Client: The target is a thioredoxin from the Terrabacteria group: MAVEVREINGEELDQLVKQGKVLVDFYSKTCGPCKMLGFVLKDVAKSVGGVEIVTVDFDANKEAVEKYGVESYPTMIVFNDGQEVTRVKGLQQKPKIINMIG

The starting design is a 76-residue minibinder: SVEDMSKDEQIDLMFKLYPLIEEVLDKTIDGMTVRDFLRKKGAGGAFGLAEDEEDDDASLSEAVSIMLEVYRGVIQ

Modelled complex:
């Protein structure tokens, strides 16, 4: 079964990243590139497994934004078992995102 | 038709069309600005124009089709 992209809040993110592999997309609702990245992520999700793909609203989750040091949107961060593995700012296409997930 | 394209092709086309559409947001199509046309069709979110959920409820294929409609009507 394909992975589904789901929106969560910062408190949910804190719990989720403790185990397994997580890709989080910090986005804003008024950001065009963020919307485009959303379409890309839904397509990536059909091609990957073993990762939780989630979105967090940058504007609604300022404590998480500060905690994770997110400076701009869109920003993607990959965690593996509680450890940040990589992060990328800005809109990315599918091949780069799949490579980030590993 | 857009629906016959693969998702990869639709995304590639979206990336190509986006900057072109962004340059013509104040041009006119169907008696309204491109900005308002995009909102009305549910594709406003990709351009930071959505004011409510209906302005941003287009699927990928719908958004690409709407962008193509603007391209053909205003740019070509």
């Amino acid at each position: 079964m394909a992975v589904e992209v789901r929106e969560i809040n910062g408190e949910e993110l804190d719990q989720l990243v403790k185990q397994g592999k997580v890709l989080v997309d910090f986005y804003s609702k008024t950001c065009g590139p963020c919307k485009m990245l959303g379409f890309v992520l839904k397509d990536v999700a059909k091609s990957v497994g073993g990762v939780e793909i989630v979105t967090v609203d940058f504007d609604a989750n300022k404590e998480a934004v500060e905690k994770y040091g997110v400076e701009s949107y869109p920003t993607m961060i990959v965690f593996n078992d509680g450890q940040e593995v990589t992060r990328v700012k800005g809109l990315q296409q599918k091949p780069k995102i799949i490579n980030m997930i590993g | 038709s857009v629906e016959d394209m693969s998702k990869d092709e639709q995304i590639d086309l979206m990336f190509k069309l986006y900057p072109l559409i962004e340059e013509v947001l104040d041009k006119t199509i169907d008696g309204m600005t491109v900005r308002d046309f995009l909102r009305k069709k549910g594709a406003g979110g990709a351009f930071g124009l959505a004011e409510d959920e209906e302005d941003d409820d287009a699927s990928l294929s719908e958004a690409v089709s709407i962008m193509l409609e603007v391209y053909r009507g205003v740019i070509q």

Where do they meet?

Consultant: Mainly along a helical stretch of the target, where M36, F39 and V40 form a hydrophobic patch beside loop residue L91. The target's K35, D43, K46 and K94 add charges around it. The binder's first helix supplies most contacts. Every structure and binding effect discussed here is computed, not measured. Each candidate edits the template, meaning the best design so far.

Client: Is F15W a gain-of-affinity edit to the binder?

Consultant: No, predicted affinity falls sharply. F15, in helix 1, nestles against the target's M36, V40, L91 and Q93. With tryptophan, the binder has no reliable placement, suggesting that the larger ring does not fit.

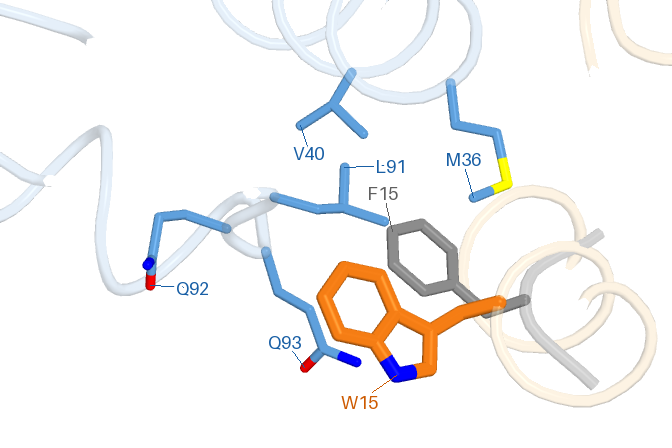
F15W near target M36, V40, L91, Q92 and Q93, with the old side chain gray, the new one orange and target residues blue. In every panel, a dashed line is a polar contact in that particular model; a bond that most other predictions lack is treated as absent in the text.

Client: True or false: relative to the template, L60R would favor binding.

Consultant: False; it is predicted to disfavor binding. L60, in helix 4, rests against the target's F39, and arginine leaves the docking uncertain. A charged side chain is probably a poor substitute in that hydrophobic contact.

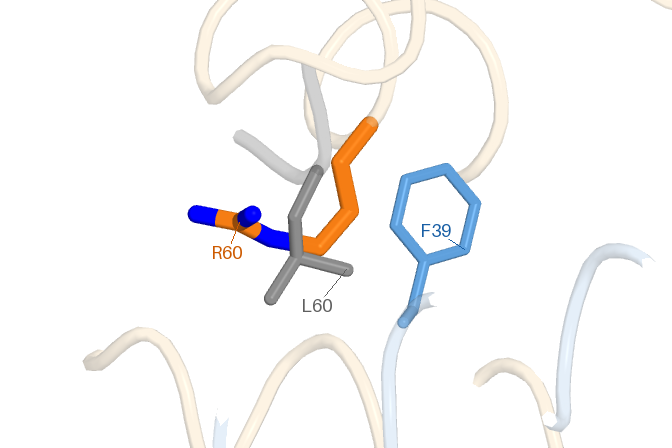
L60R beside target F39.

Client: Evaluate the effect of D12N on affinity.

Consultant: No discernible effect is predicted. Neither residue at this helix 1 position keeps a lasting contact with the target, so the charge appears dispensable. The template retains D12.

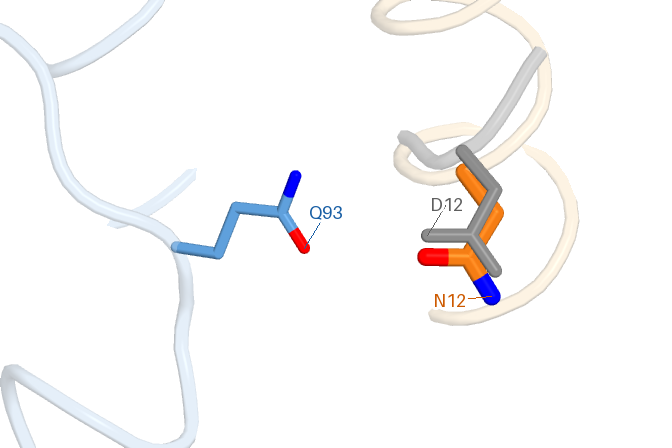
D12N with target Q93.

Client: Is Y18L likely to strengthen binding?

Consultant: No, it is expected to weaken it. Y18, in helix 1, lies against the target's M36, while the leucine candidate has no dependable bound arrangement. Hydrophobicity alone seems insufficient here; a flat ring may suit the methionine better.

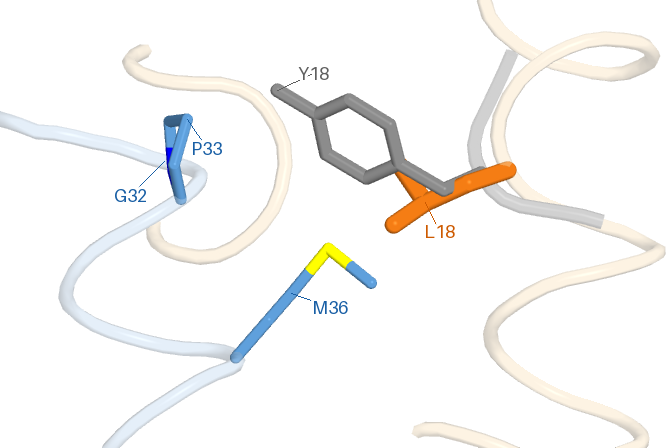
Y18L near target G32, P33 and M36.

Client: Does F15E leave binding intact?

Consultant: No, it severely impairs predicted binding. The ring that meets the target's M36, V40 and L91 is gone, and no convincing complex emerges. Burying a carboxylate among those nonpolar side chains would probably cost too much in lost hydration.

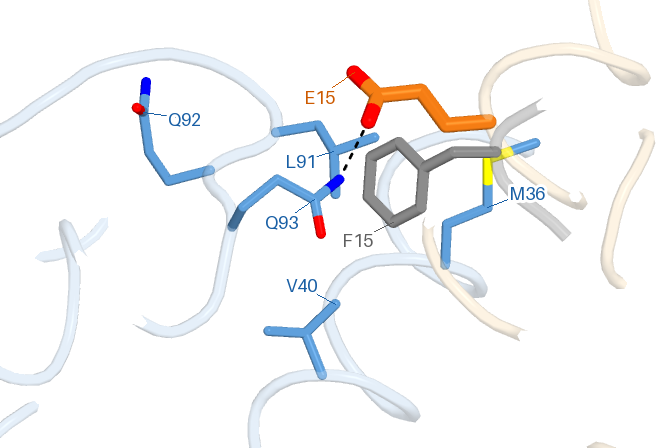
F15E among target M36, V40, L91, Q92 and Q93.

Client: Suppose G45A is introduced. What happens to binding?

Consultant: Predicted binding stays put. Glycine and alanine at this helix 3 position both only graze the target's C31, G32 and K35. The methyl group seems tolerated without adding anything useful, and the edit is not kept.

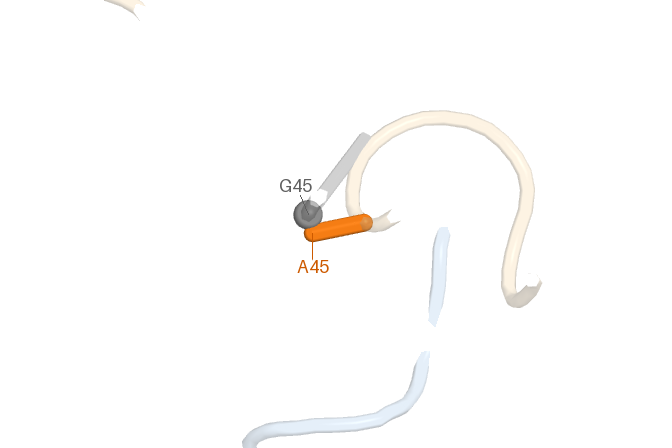
G45A, with no target residue near enough to draw.

Client: Does A63K bring a gain in affinity?

Consultant: No, computed affinity drops steeply. A63, in helix 4, has no consistent target contact, yet lysine makes the binder's placement unreliable. No lost contact explains this, though a long, charged side chain might crowd its surroundings.

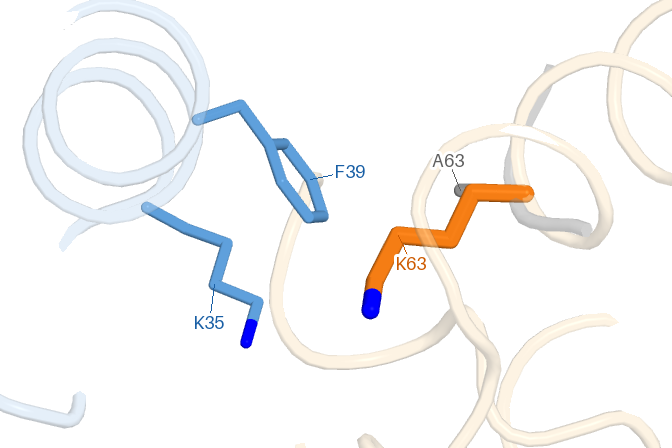
A63K, overlaid on the template's pose, with target K35 and F39.

Client: True or false: D12E would favor binding.

Consultant: False; binding is predicted to be about the same. Despite its longer reach, glutamate finds no steady partner on the target either, which fits the neutral result with asparagine. The starting design remains the template.

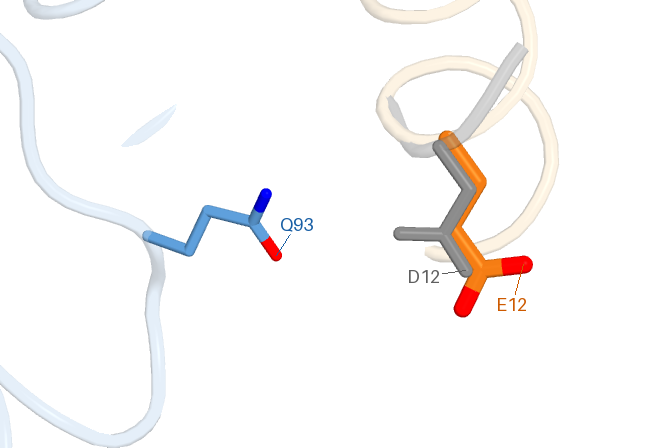
D12E with target Q93.

Client: How does A46V affect affinity?

Consultant: Predicted affinity increases. The binder's A46, in helix 3, only skims the target's G32, P33 and K35, whereas valine settles against M36. Its extra methyl groups plausibly let this helix reach the hydrophobic patch. This candidate becomes the template.

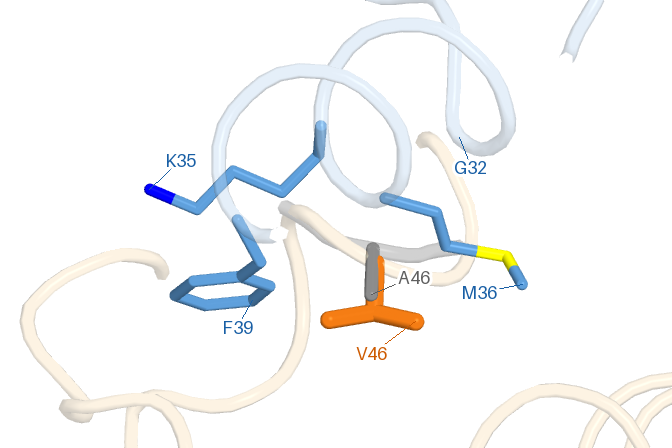
A46V near target G32, K35, M36 and F39.

Client: Is I11M likely to strengthen binding?

Consultant: No, the prediction is weaker binding. In helix 1, isoleucine and methionine both touch the target's V40 and D43, so the contacts alone do not explain the loss. Isoleucine's compact, branched shape may fit better than a flexible chain.

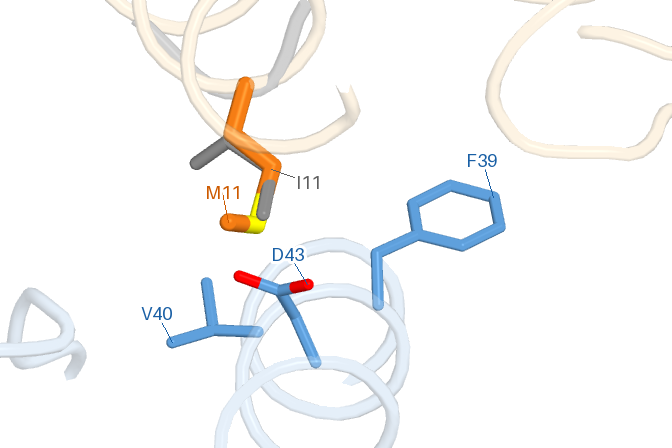
I11M beside target F39, V40 and D43.

Client: Does I11Y leave binding intact?

Consultant: No, modelled binding suffers badly. Tyrosine keeps the contact with target V40, leans on F39 and hydrogen-bonds to its backbone, but gives up D43, which the binder's K7 now touches. The salt bridge from binder D8 to target K94 also disappears. The bulky ring may shift helix 1, costing more than a hydrogen bond repays.

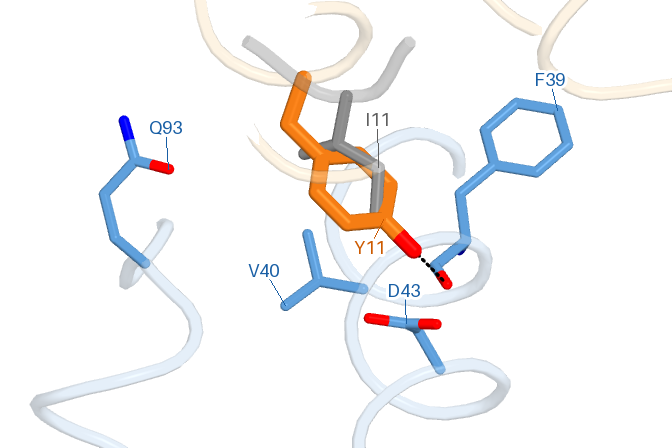
I11Y with target F39, V40, D43 and Q93.

Client: What happens to binding with M14F?

Consultant: It is predicted to decrease greatly. M14, in helix 1, spans the target's M36 and F39; with phenylalanine, the docking cannot be trusted. Methionine can probably bend into a space that a rigid ring cannot occupy.

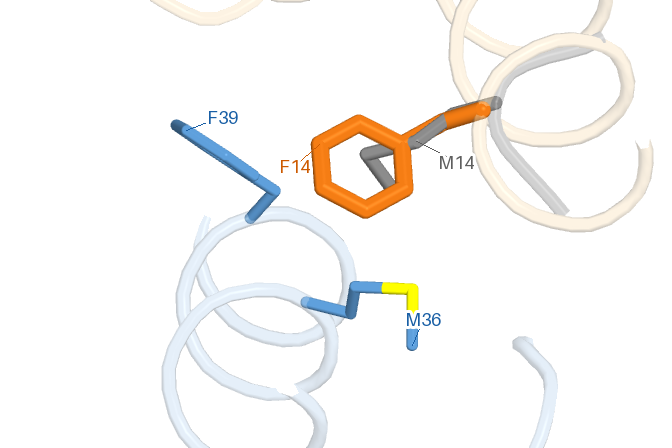
M14F beside target M36 and F39.

Client: Is A58Y a gain-of-affinity edit?

Consultant: No, it reduces predicted affinity. A58, in a binder loop, just brushes the target's F39, while tyrosine presses against both K35 and F39. Why more contact fares worse is unclear, although accommodating the ring might strain the loop.

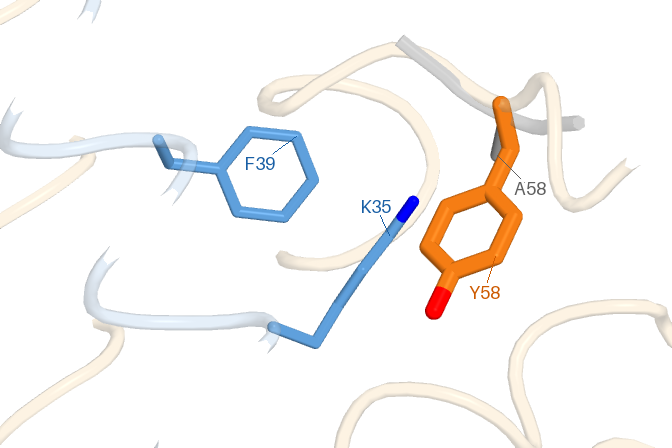
A58Y near target K35 and F39.

Client: True or false: F47V would bind better than the template.

Consultant: False; it is expected to bind far less well. Either residue at this helix 3 position makes only glancing contact with target G32. Elsewhere, however, binder V46 loses its hold on target M36, while binder A63 comes against target F39. F47 may therefore support the interface indirectly, by holding helix 3 in position.

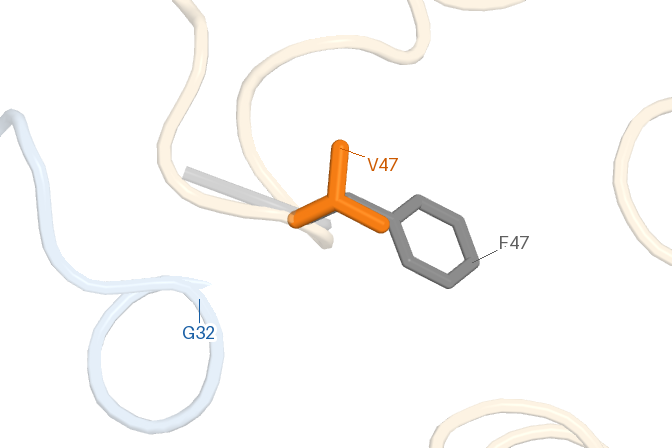
F47V with target G32.

Client: Evaluate the effect of G48T on affinity.

Consultant: Computed affinity decreases. G48, in a binder loop, lightly touches the target's T30 and G32, and threonine adds a hydrogen bond to the backbone of G32. Glycine allows backbone angles that threonine resists, so loop strain may outweigh the new bond.

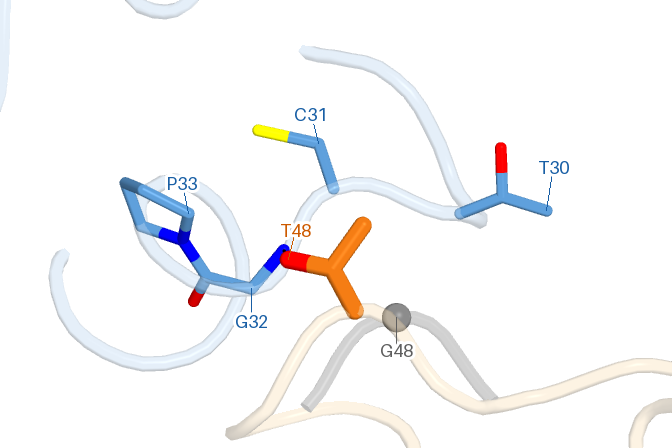
G48T near target T30, C31, G32 and P33.

Client: Is K7E likely to strengthen binding?

Consultant: Yes, stronger binding is predicted. K7, in helix 1, scarcely reaches the target's D43 and K46. Glutamate lies against K46 and forms a salt bridge with it, and that attraction apparently outweighs having the negative D43 nearby. The edit joins A46V in the template.

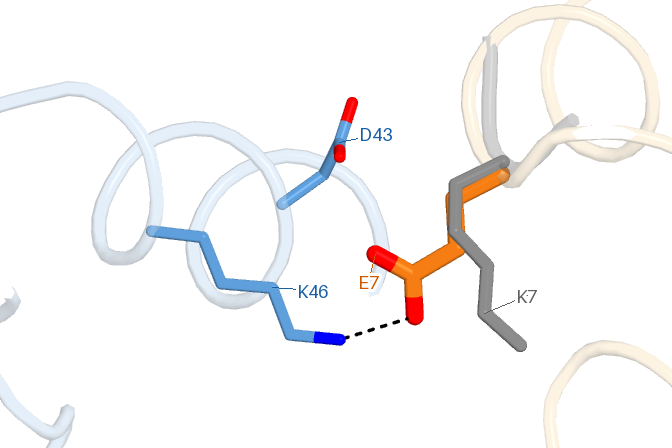
K7E beside target D43 and K46.

Client: Does Y18H leave binding intact?

Consultant: Yes, and it improves predicted binding. Histidine preserves tyrosine's contact with target M36, and binder V46 now reaches the target's K35 and F39 too. A smaller ring may let helix 3 settle closer while keeping the flat, partly polar character that leucine lacks. The template takes this edit as well.

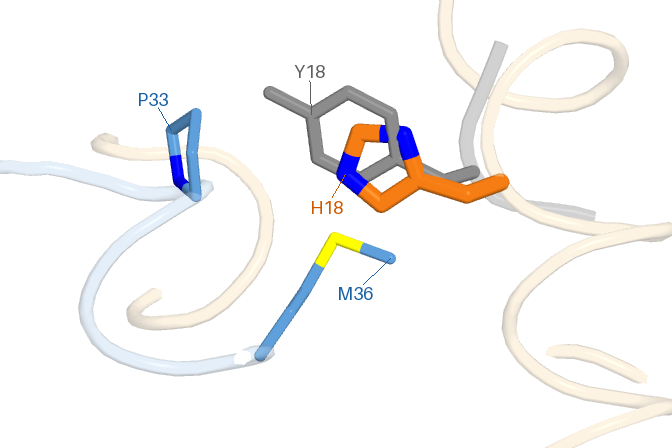
Y18H near target P33 and M36.

Client: Suppose F15H goes in. What happens to binding?

Consultant: Modelled binding falls a long way. Histidine still meets the target's M36 but loses V40, L91 and Q93, and binder V46 parts from target F39. This ring is probably too small and polar to replace phenylalanine.

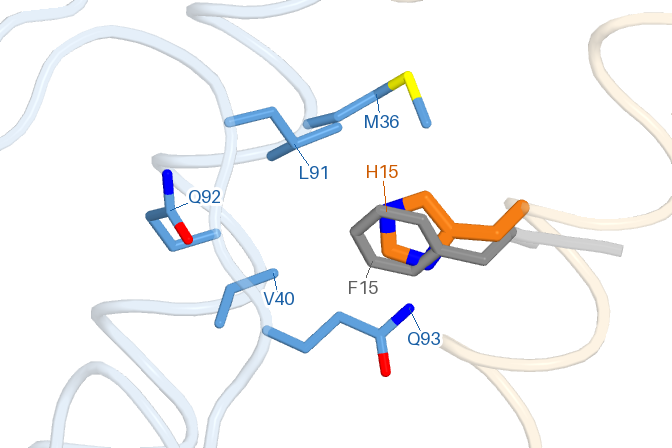
F15H among target M36, V40, L91, Q92 and Q93.

Client: On the current template, is M14F a gain-of-affinity edit?

Consultant: No, predicted affinity is again much lower. This time phenylalanine does sit against the target's M36 and F39, just as methionine does, so the contacts leave the loss unexplained. A large loss on both templates suggests a local mismatch in shape.

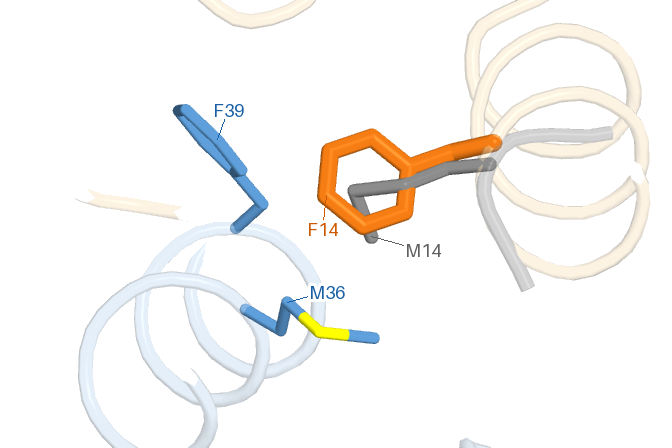
M14F on the updated template, beside target M36 and F39.

Client: Which design comes out best overall?

Consultant: The one carrying A46V, K7E and Y18H: SVEDMSEDEQIDLMFKLHPLIEEVLDKTIDGMTVRDFLRKKGAGGVFGLAEDEEDDDASLSEAVSIMLEVYRGVIQ

It is predicted to bind far better than the starting design, and its interface is modelled with confidence.

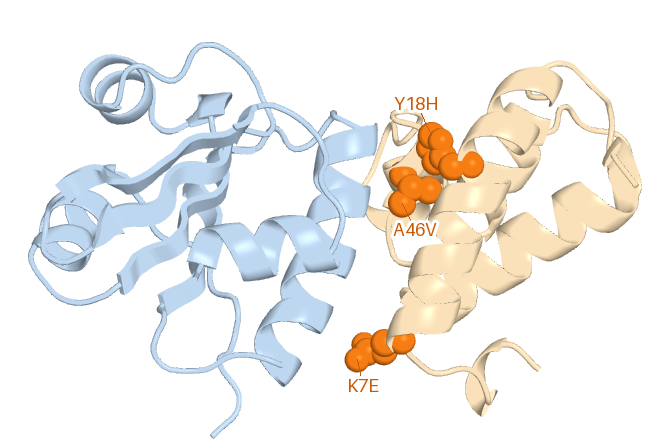
The final complex, with the target pale blue, the binder pale orange and the side chains changed by K7E, Y18H and A46V as orange spheres.

Client: So what does this target want from a binder?

Consultant: The predictions favor closely fitted hydrophobic side chains over the target's M36, F39 and V40. On binder helix 1, that means branched isoleucine at 11, flexible methionine at 14 and phenylalanine at 15, with a ring at 18, preferably histidine. Valine at 46 and leucine at 60 cover the patch from helices 3 and 4. Around the edge, acidic binder residues pair with target lysines: E7 with K46, D8 with K94 and D56 with K35, though only the first pairing is probed by its own edit.

The predictions disfavor charge at binder positions 15, 60 and 63, bulky rings at 11, 14 and 58, and either a larger or a smaller, more polar ring at 15. They also favor keeping F47 and G48, which hardly touch the target but may shape the binder, while positions 12 and 45 tolerate conservative edits. Against this surface, a good fit appears to matter more than an extra contact or hydrogen bond.